A phenylalanine stands out from one of the target's helices, with a glycine-rich loop on one side and a methionine-rich stretch on the other. The target is a methylene-tetrahydrofolate reductase C-terminal-like domain-containing protein from Chloroflexota, possibly just one domain of it, and the binder is a 92-residue helical minibinder. All the structures and binding outcomes here are computed, and none is measured.

Target sequence: MKNFFMIFQEFLYDIAHNFLKPFSGLFKKNSVVEKILIGLEKVGKGAVYNCQMCGECILHSTGMVCSMNCPKTLRNGPCGGVRLNGNCEVKPEMKCVWVRAFENATQMPKYGSEMMWIQAPVDRTMKDSSAWVNIYQEVDPKKMSNWQTEEDNLRLQEMWRVE

Starting binder: QLRKTLIFLYNHSFLFLETYKKYKDEYKDEELKEFVESFEKNMKLDKFLKDKKFDKEFLEEIKKFIDKMKKVGFDMSMLEYFYNKAKEEYDN

Computed backbone of the complex, before any changes:
């Protein structure tokens, strides 16, 4: 049941991007099209994921949990202070966003292994812009590895997928 | 599930090591520096896969690392959370 829900969300993610890709020639920064997409993202992703309009959506890499709901706005969590019960150190009544992301990622057959990527910090200048426009303008979140090559990370992702 | 938890624990231990490296020059304990360097060397992927696996032996090794760093005063809650999760999964 939980696996089915995560597969459904992966499917919706792919459908949305496949639908938007043919129109990518219209996706220009500060255009009327971007203003429309900002509204659609704010309403749709806001209702489902509590989207904070960061402009650099990585939902597929974080278990379909918006990482910007972390009070520290981390792109790579959990932070060192996550409680032993899995709750946030800043909001002790709330389960850590990154614990939730991990739990979801273990149920995601297609994108779950992307939890292994180390993301660059959020670019605050992208706040309130359209993540959909930014993807098709080739503004990707940069990936960082402390001491892993991309090859080693991809190998870890493959090991994650093997049952 | 245990395998995924262990792989996550392995990969995200590097976030701690990055934090330690930012502040390592503030530590004057040579024994501590050698301990962390040995752990990091043994956790390189090629060496890890040659000598180890994502299994009970890794879980025991990460526990020793967590305990040592806690004695020094580091907040190891993140690694300890996933260690406890992996331990529970292993025991069941």
């Amino acid at each position: 049941m939980k696996n089915f829900f995560m597969i459904f969300q992966e499917f919706l993610y792919d459908i949305a991007h496949n639908f938007l890709k043919p129109f990518s020639g219209l996706f220009k920064k500060n255009s009327v099209v971007e203003k429309i997409l900002i509204g659609l993202e704010k309403v749709g992703k806001g209702a489902v994921y509590n989207c904070q309009m960061c402009g650099e959506c990585i939902l597929h890499s974080t278990g379909m949990v918006c990482s910007m709901n972390c009070p520290k706005t981390l792109r790579n969590g959990p932070c060192g202070g996550v409680r032993l019960n899995g709750n946030c150190e800043v909001k002790p009544e709330m389960k850590c966003v990154w614990v939730r992301a991990f739990e979801n990622a273990t149920q995601m057959p297609k994108y779950g292994s992307e939890m292994m990527w180390i993301q660059a910090p959020v670019d605050r200048t992208m706040k309130d812009s359209s993540a959909w426009v930014n993807i098709y303008q080739e503004v990707d979140p940069k990936k960082m590895s402390n001491w892993q090559t991309e090859e080693d990370n991809l190998r870890l992702q493959e090991m994650w997928r093997v049952e | 599930q245990l395998r995924k938890t262990l792989i996550f624990l392995y990969n995200h231990s590097f976030l701690f090591l990055e934090t330690y490296k930012k502040y390592k020059d503030e530590y004057k304990d040579e024994e501590l520096k050698e301990f962390v360097e040995s752990f990091e060397k043994n956790m390189k992927l090629d060496k890890f896969l040659k000598d180890k696996k994502f299994d009970k032996e890794f879980l025991e090794e990460i526990k020793k690392f967590i305990d040592k760093m806690k004695k020094v005063g580091f907040d190891m809650s993140m690694l300890e959370y996933f260690y406890n999760k992996a331990k529970e999964e292993y025991d069941n």

That phenylalanine is the target's F102. The binder meets the site mainly with helices 1 and 4 and the loop around its L45.

## Variant 1: F14 and S77

With F14→I in helix 1 and S77→Q in helix 4, the modelled interface deteriorates sharply. The binder's F14 had rested against the target's W147, while S77 grazed the target's G80 loop. The variant has no reliable placement, so neither edit can be singled out, and the starting design stays.

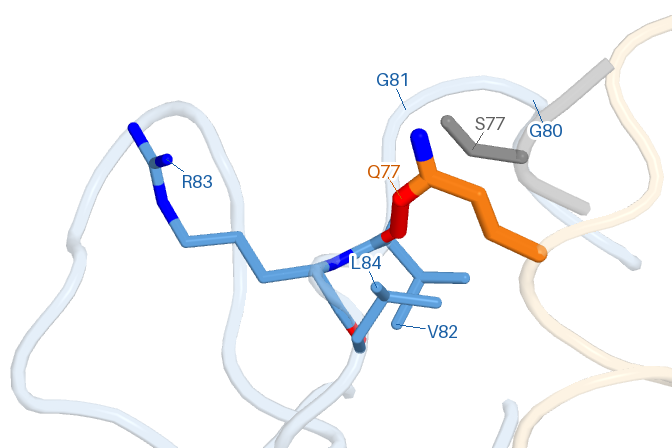
The binder's S77→Q beside target G80, V82 and L84, with the old side chain gray, the new one orange and the target blue. Dashes in these pictures mark polar contacts in a single prediction; some don't hold up in repeat predictions, and the text doesn't count them.

## Variant 2: L49, E80 and F82

The edits L49→T, E80→L and F82→S come out far behind in the prediction. The binder's loop residue L49 had touched target M159. In helix 4, E80 lay against target L84, and F82 against P78 and F102. Trading greasy side chains for small polar ones plausibly costs packing, but the model cannot settle on a complex to inspect.

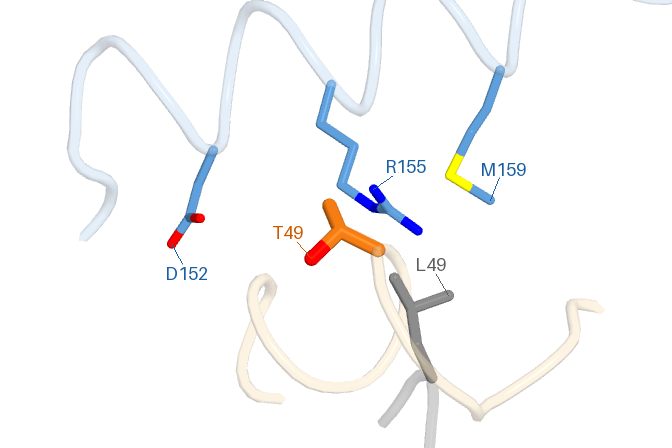
The binder's L49→T near target R155 and M159, with the variant laid onto the earlier design's pose.

## Variant 3: R3

R3→K, in helix 1, is predicted to improve binding. The arginine had hydrogen-bonded to the backbone of target M159, whereas lysine only skims M159 and E163. Elsewhere, the binder's I7 gains target W160 and its S77 bonds to the backbone of target V82, though its L15 loses I118. The benefit may therefore come from a small reseating of the binder. K3 joins the running best.

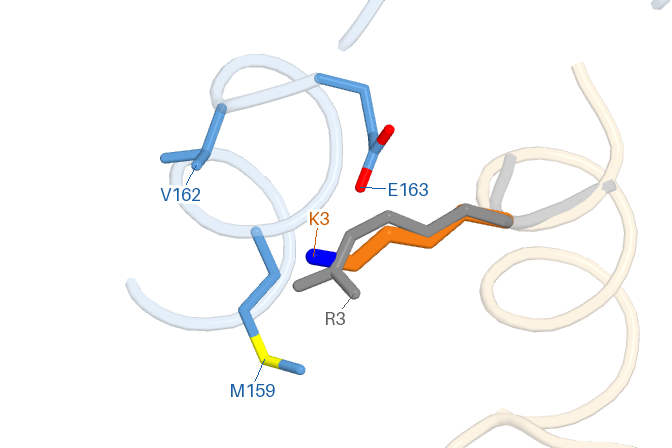
The binder's R3→K beside target M159, V162 and E163.

## Variant 4: F8, F14 and F54

The modelled interaction gets much weaker with F8→L, F14→L and F54→Y. In helix 1, the binder's F8 had nestled among target P78, F102, M115 and M116, and F14 against W147. F54, in helix 3, had touched target M159. A leucine may underfill the space around F8, but with simultaneous edits and no trustworthy pose, that is a guess.

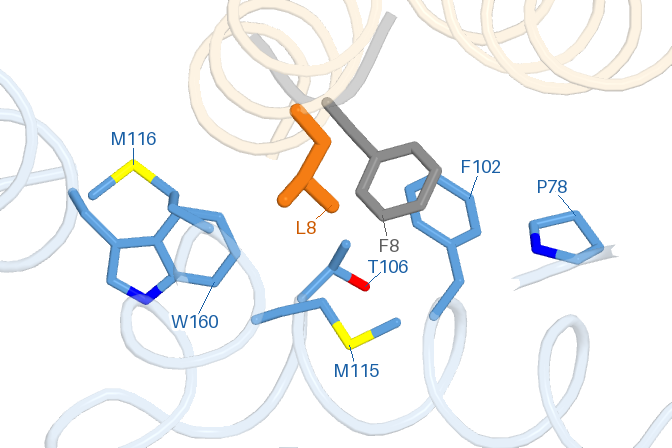
The binder's F8→L among target P78, F102, M115 and M116.

## Variant 5: Q1, N11 and Y81

Together, Q1→T, N11→W and Y81→V are predicted to impair binding. In helix 1, W11 keeps asparagine's hydrogen bond to the target's M116 backbone and spreads over I118 and W147, but drops the bond to Q148. T1, at the binder's tip, loses a hydrogen bond to target T106. In helix 4, V81 touches target L84 instead of N85, G86 and V99, and S77 loses its backbone bonds. The tryptophan's extra coverage apparently cannot offset these losses.

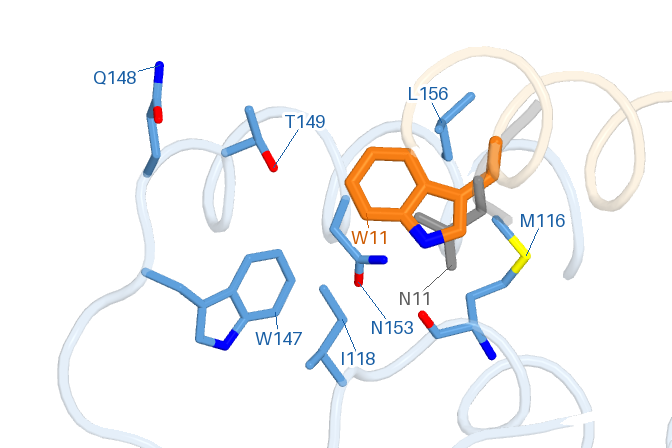
The binder's N11→W amid target M116, I118, W147 and Q148.

## Variant 6: N11 and F16

N11→Q with F16→P falls behind the running best in the prediction. Q11 hydrogen-bonds to target Q148 and N153 but lets go of M116 and L156. The binder's position 16 makes no lasting target contact either way. However, proline lacks the backbone NH that a helix needs, so it may distort helix 1.

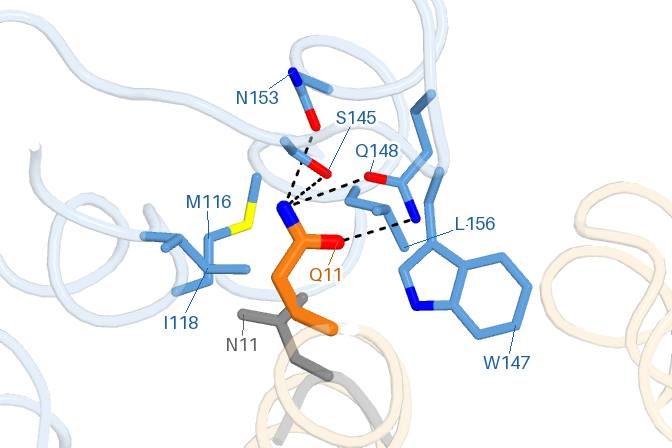
The binder's N11→Q near target M116, Q148 and N153.

## Variant 7: Q1 and D75

The modelled interaction gets stronger with Q1→N and D75→N. N1 gives up the hydrogen bond to target T106 and only brushes it. D75, in the binder's loop before helix 4, had sat close to the target's negative E89, and asparagine removes that charge while keeping a similar shape. Relieved repulsion is the likelier explanation, although the edits are not separated. Both are carried forward.

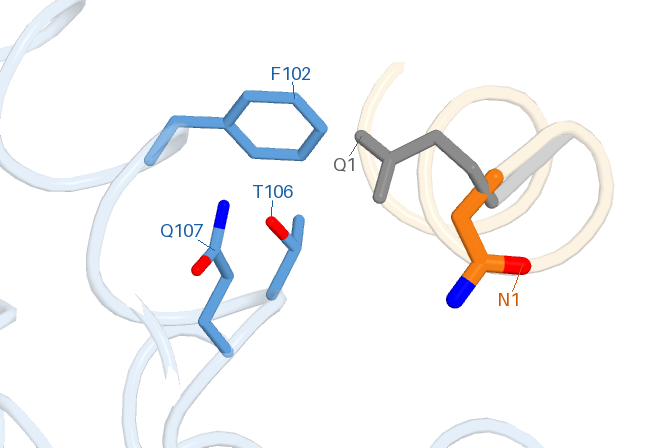
The binder's Q1→N near target F102, T106 and Q107.

## Variant 8: N11

On its own, N11→Q leaves predicted binding about the same. The longer amide keeps the hydrogen bond to the target's M116 backbone and reaches I118, but gives up W147 and the bond to Q148. It looks like an even trade, and the running best keeps N11.

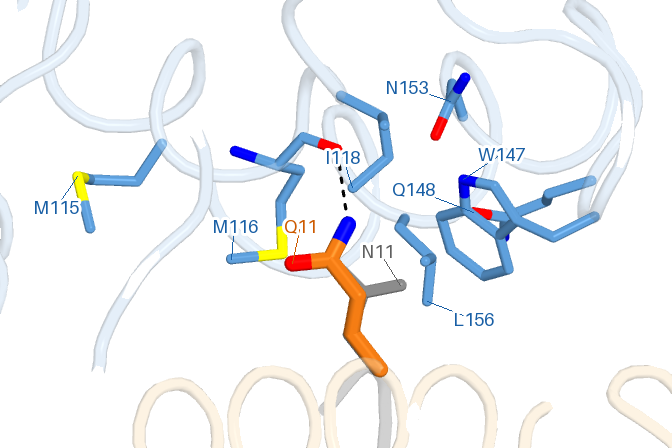
The binder's N11→Q near target M116, I118, W147 and Q148.

## Variant 9: N75

N75→Q is predicted to impair binding severely. The binder's asparagine had only light contact with target G80, G81 and E89, and the variant cannot be placed with confidence. An extra methylene might crowd the target's loop or upset the binder's own turn, but such faint contacts do not explain so large an effect.

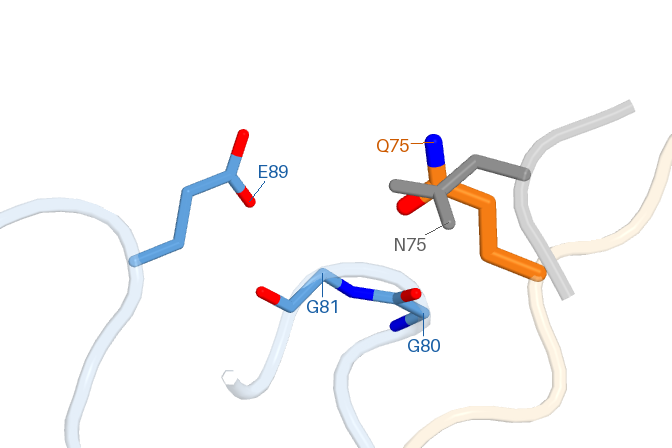
The binder's N75→Q beside target G80, G81 and E89.

## Variant 10: Y10, M76 and S77

With Y10→F, M76→T and S77→P, the design comes out far behind in the prediction. In helix 1, F10 touches target L156 as tyrosine did, and the loop residue T76 grazes target G80 as methionine did. The clear change is at binder position 77, where proline still meets target L84 but loses serine's hydrogen bonds to the G80 and V82 backbone. Having neither a hydroxyl nor an NH to donate, it is the leading suspect.

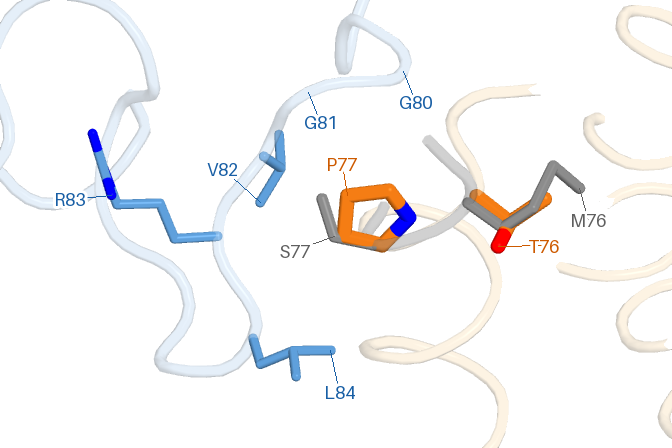
The binder's S77→P and M76→T along target G80, V82 and L84.

## Variant 11: F14, L15 and F54

F14→T, L15→G and F54→L make little difference to the modelled interface, and are not kept. T14 still touches target W147 and adds a hydrogen bond to Q148. G15 loses most of leucine's contact with target N76 and W147. L54 leaves target M159, which the binder's F48 now meets. Aromatic rings at 14 and 54 thus seem dispensable, at least with these compensations.

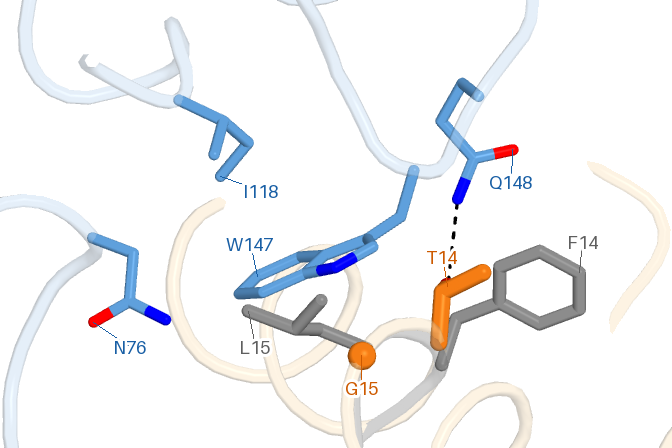
The binder's F14→T and L15→G near target N76, W147 and Q148.

## Variant 12: I7, N11 and D55

The modelled interface improves with I7→L, N11→Q and D55→Y. In helix 1, L7 stays against target M159 and W160 but releases L156. Q11 now covers target M116, I118 and L156 while hydrogen-bonding to both the M116 backbone and Q148. Position 55, in helix 3, stays clear of the target. Since N11→Q alone changes little, leucine may let the glutamine settle better, though an indirect effect of Y55 is possible. All three edits enter the running best.

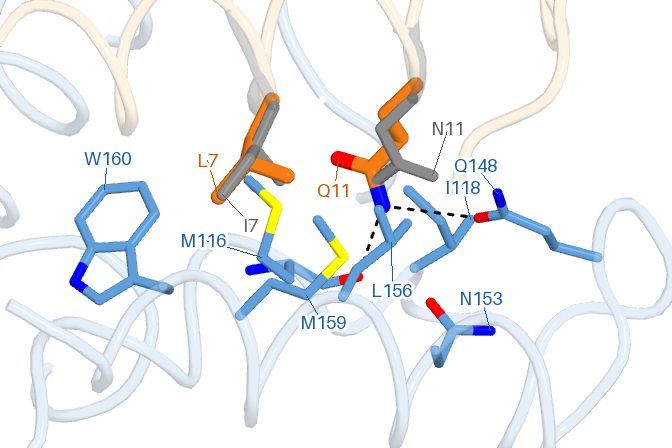
The binder's N11→Q and I7→L against target M116, Q148, L156, M159 and W160.

## Variant 13: T19 and L79

Predicted binding holds roughly level with T19→K and L79→N. In helix 1, K19 lies against target W147, which threonine had only skimmed. Position 79, in helix 4, has no persistent target contact before or after, and the binder's S77 slips off target L84. These modest shifts seem to add up to little, and the running best stands.

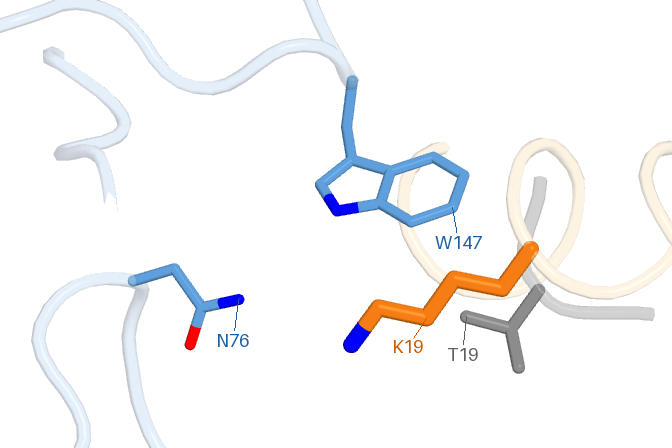
The binder's T19→K near target N76 and W147.

## Variant 14: F8 and E80

F8→A with E80→N makes the modelled interaction far weaker. A8 still reaches target F102 but loses P78, M115 and M116, and N80 no longer touches target L84. The binder's Q11 and S77 also lose hydrogen bonds, to target Q148 and V82. An emptied hydrophobic pocket is the probable cause, consistent with variant 4, though F8 is never edited alone.

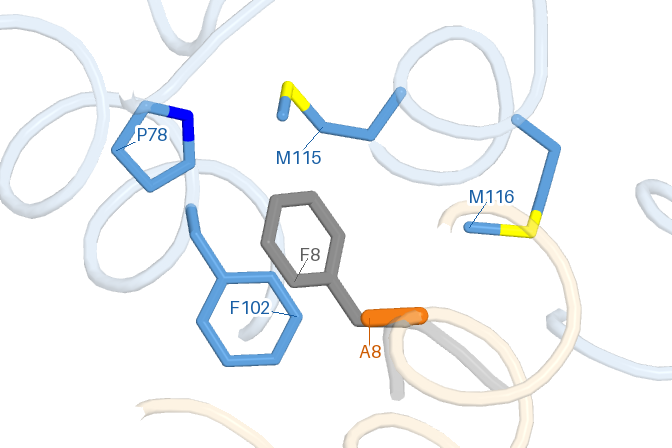
The binder's F8→A among target P78, F102, M115 and M116.

## Variant 15: L7 and S77

Under L7→F and S77→I, the modelled interface deteriorates badly. The binder's L7 had fitted against target M159 and W160, where a ring may be too bulky. Isoleucine lacks the hydroxyl that suits S77 to the backbone of target G80 and V82. No dependable complex emerges to distinguish these explanations.

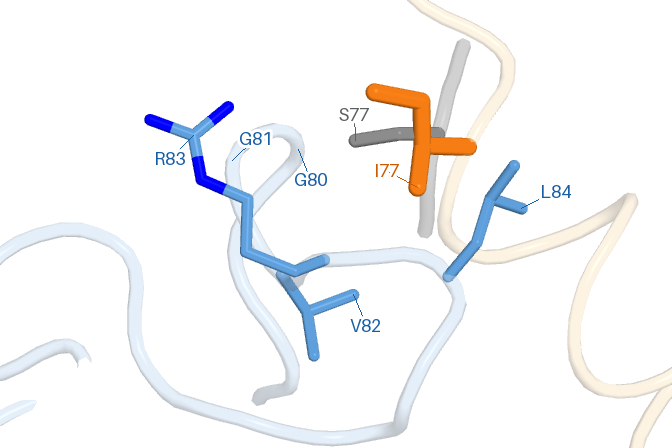
The binder's S77→I beside target G80, V82 and L84.

## Variant 16: N1, K4 and S77

N1→D, K4→E and S77→E come out behind in the prediction. D1 drifts from the target, and E4, in helix 1, swaps a hydrogen bond to the target's T106 backbone for one to W160. E77 forms a salt bridge with target R83 but loses the bonds to G80 and V82, and the binder's M78 loses its backbone bond to target G80 too. An exposed salt bridge may be a poor substitute for that close pairing.

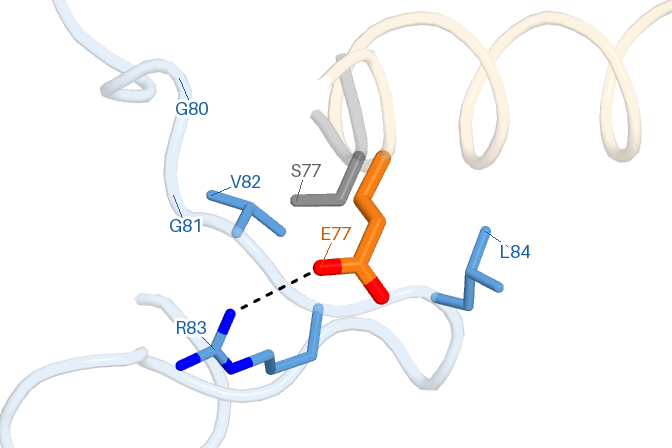
The binder's S77→E beside target G80, V82, R83 and L84.

## What this target wants

The best design is variant 12, which carries Q1→N, R3→K, I7→L, N11→Q, D55→Y and D75→N. It has a confidently modelled interface and is predicted to bind far better than the start.

Final binder: NLKKTLLFLYQHSFLFLETYKKYKDEYKDEELKEFVESFEKNMKLDKFLKDKKFYKEFLEEIKKFIDKMKKVGFNMSMLEYFYNKAKEEYDN

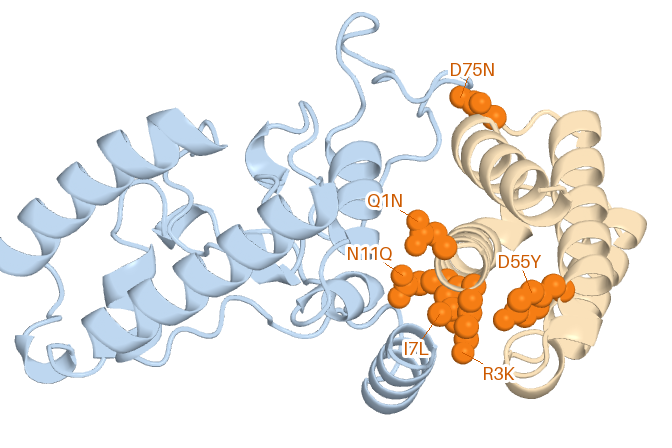
The final complex, with the target pale blue, the binder pale orange and side chains that differ from the start as orange spheres.

Along the binder's helix 1, the predictions favor a large aromatic at 8, between target P78, F102, M115 and M116, and a medium aliphatic at 7, against M159 and W160. Position 11 suits an amide that can bond to both the target's M116 backbone and Q148. Lysines at 3 and 4 reach the backbone of target M159 and T106. In a binder loop, L45 covers target L156 and M159 while D46 pairs with R155.

On helix 4, they favor a small hydrogen-bonding serine at 77, which works with M78 to hold the target's backbone at G80 and V82. The binder's Y81 and F82 supply rings against target V99, with F82 also meeting F102. Just before this helix, a short, neutral asparagine at 75 fares best near target E89.

The predictions argue against glutamine or a negative charge at binder position 75, shrinking the rings at 8, 81 or 82, replacing S77, and putting proline inside helix 1. Except for glutamine at 75, these warnings rest on combined edits and are less certain. Binder positions 14, 15, 19, 54 and 79 appear more forgiving.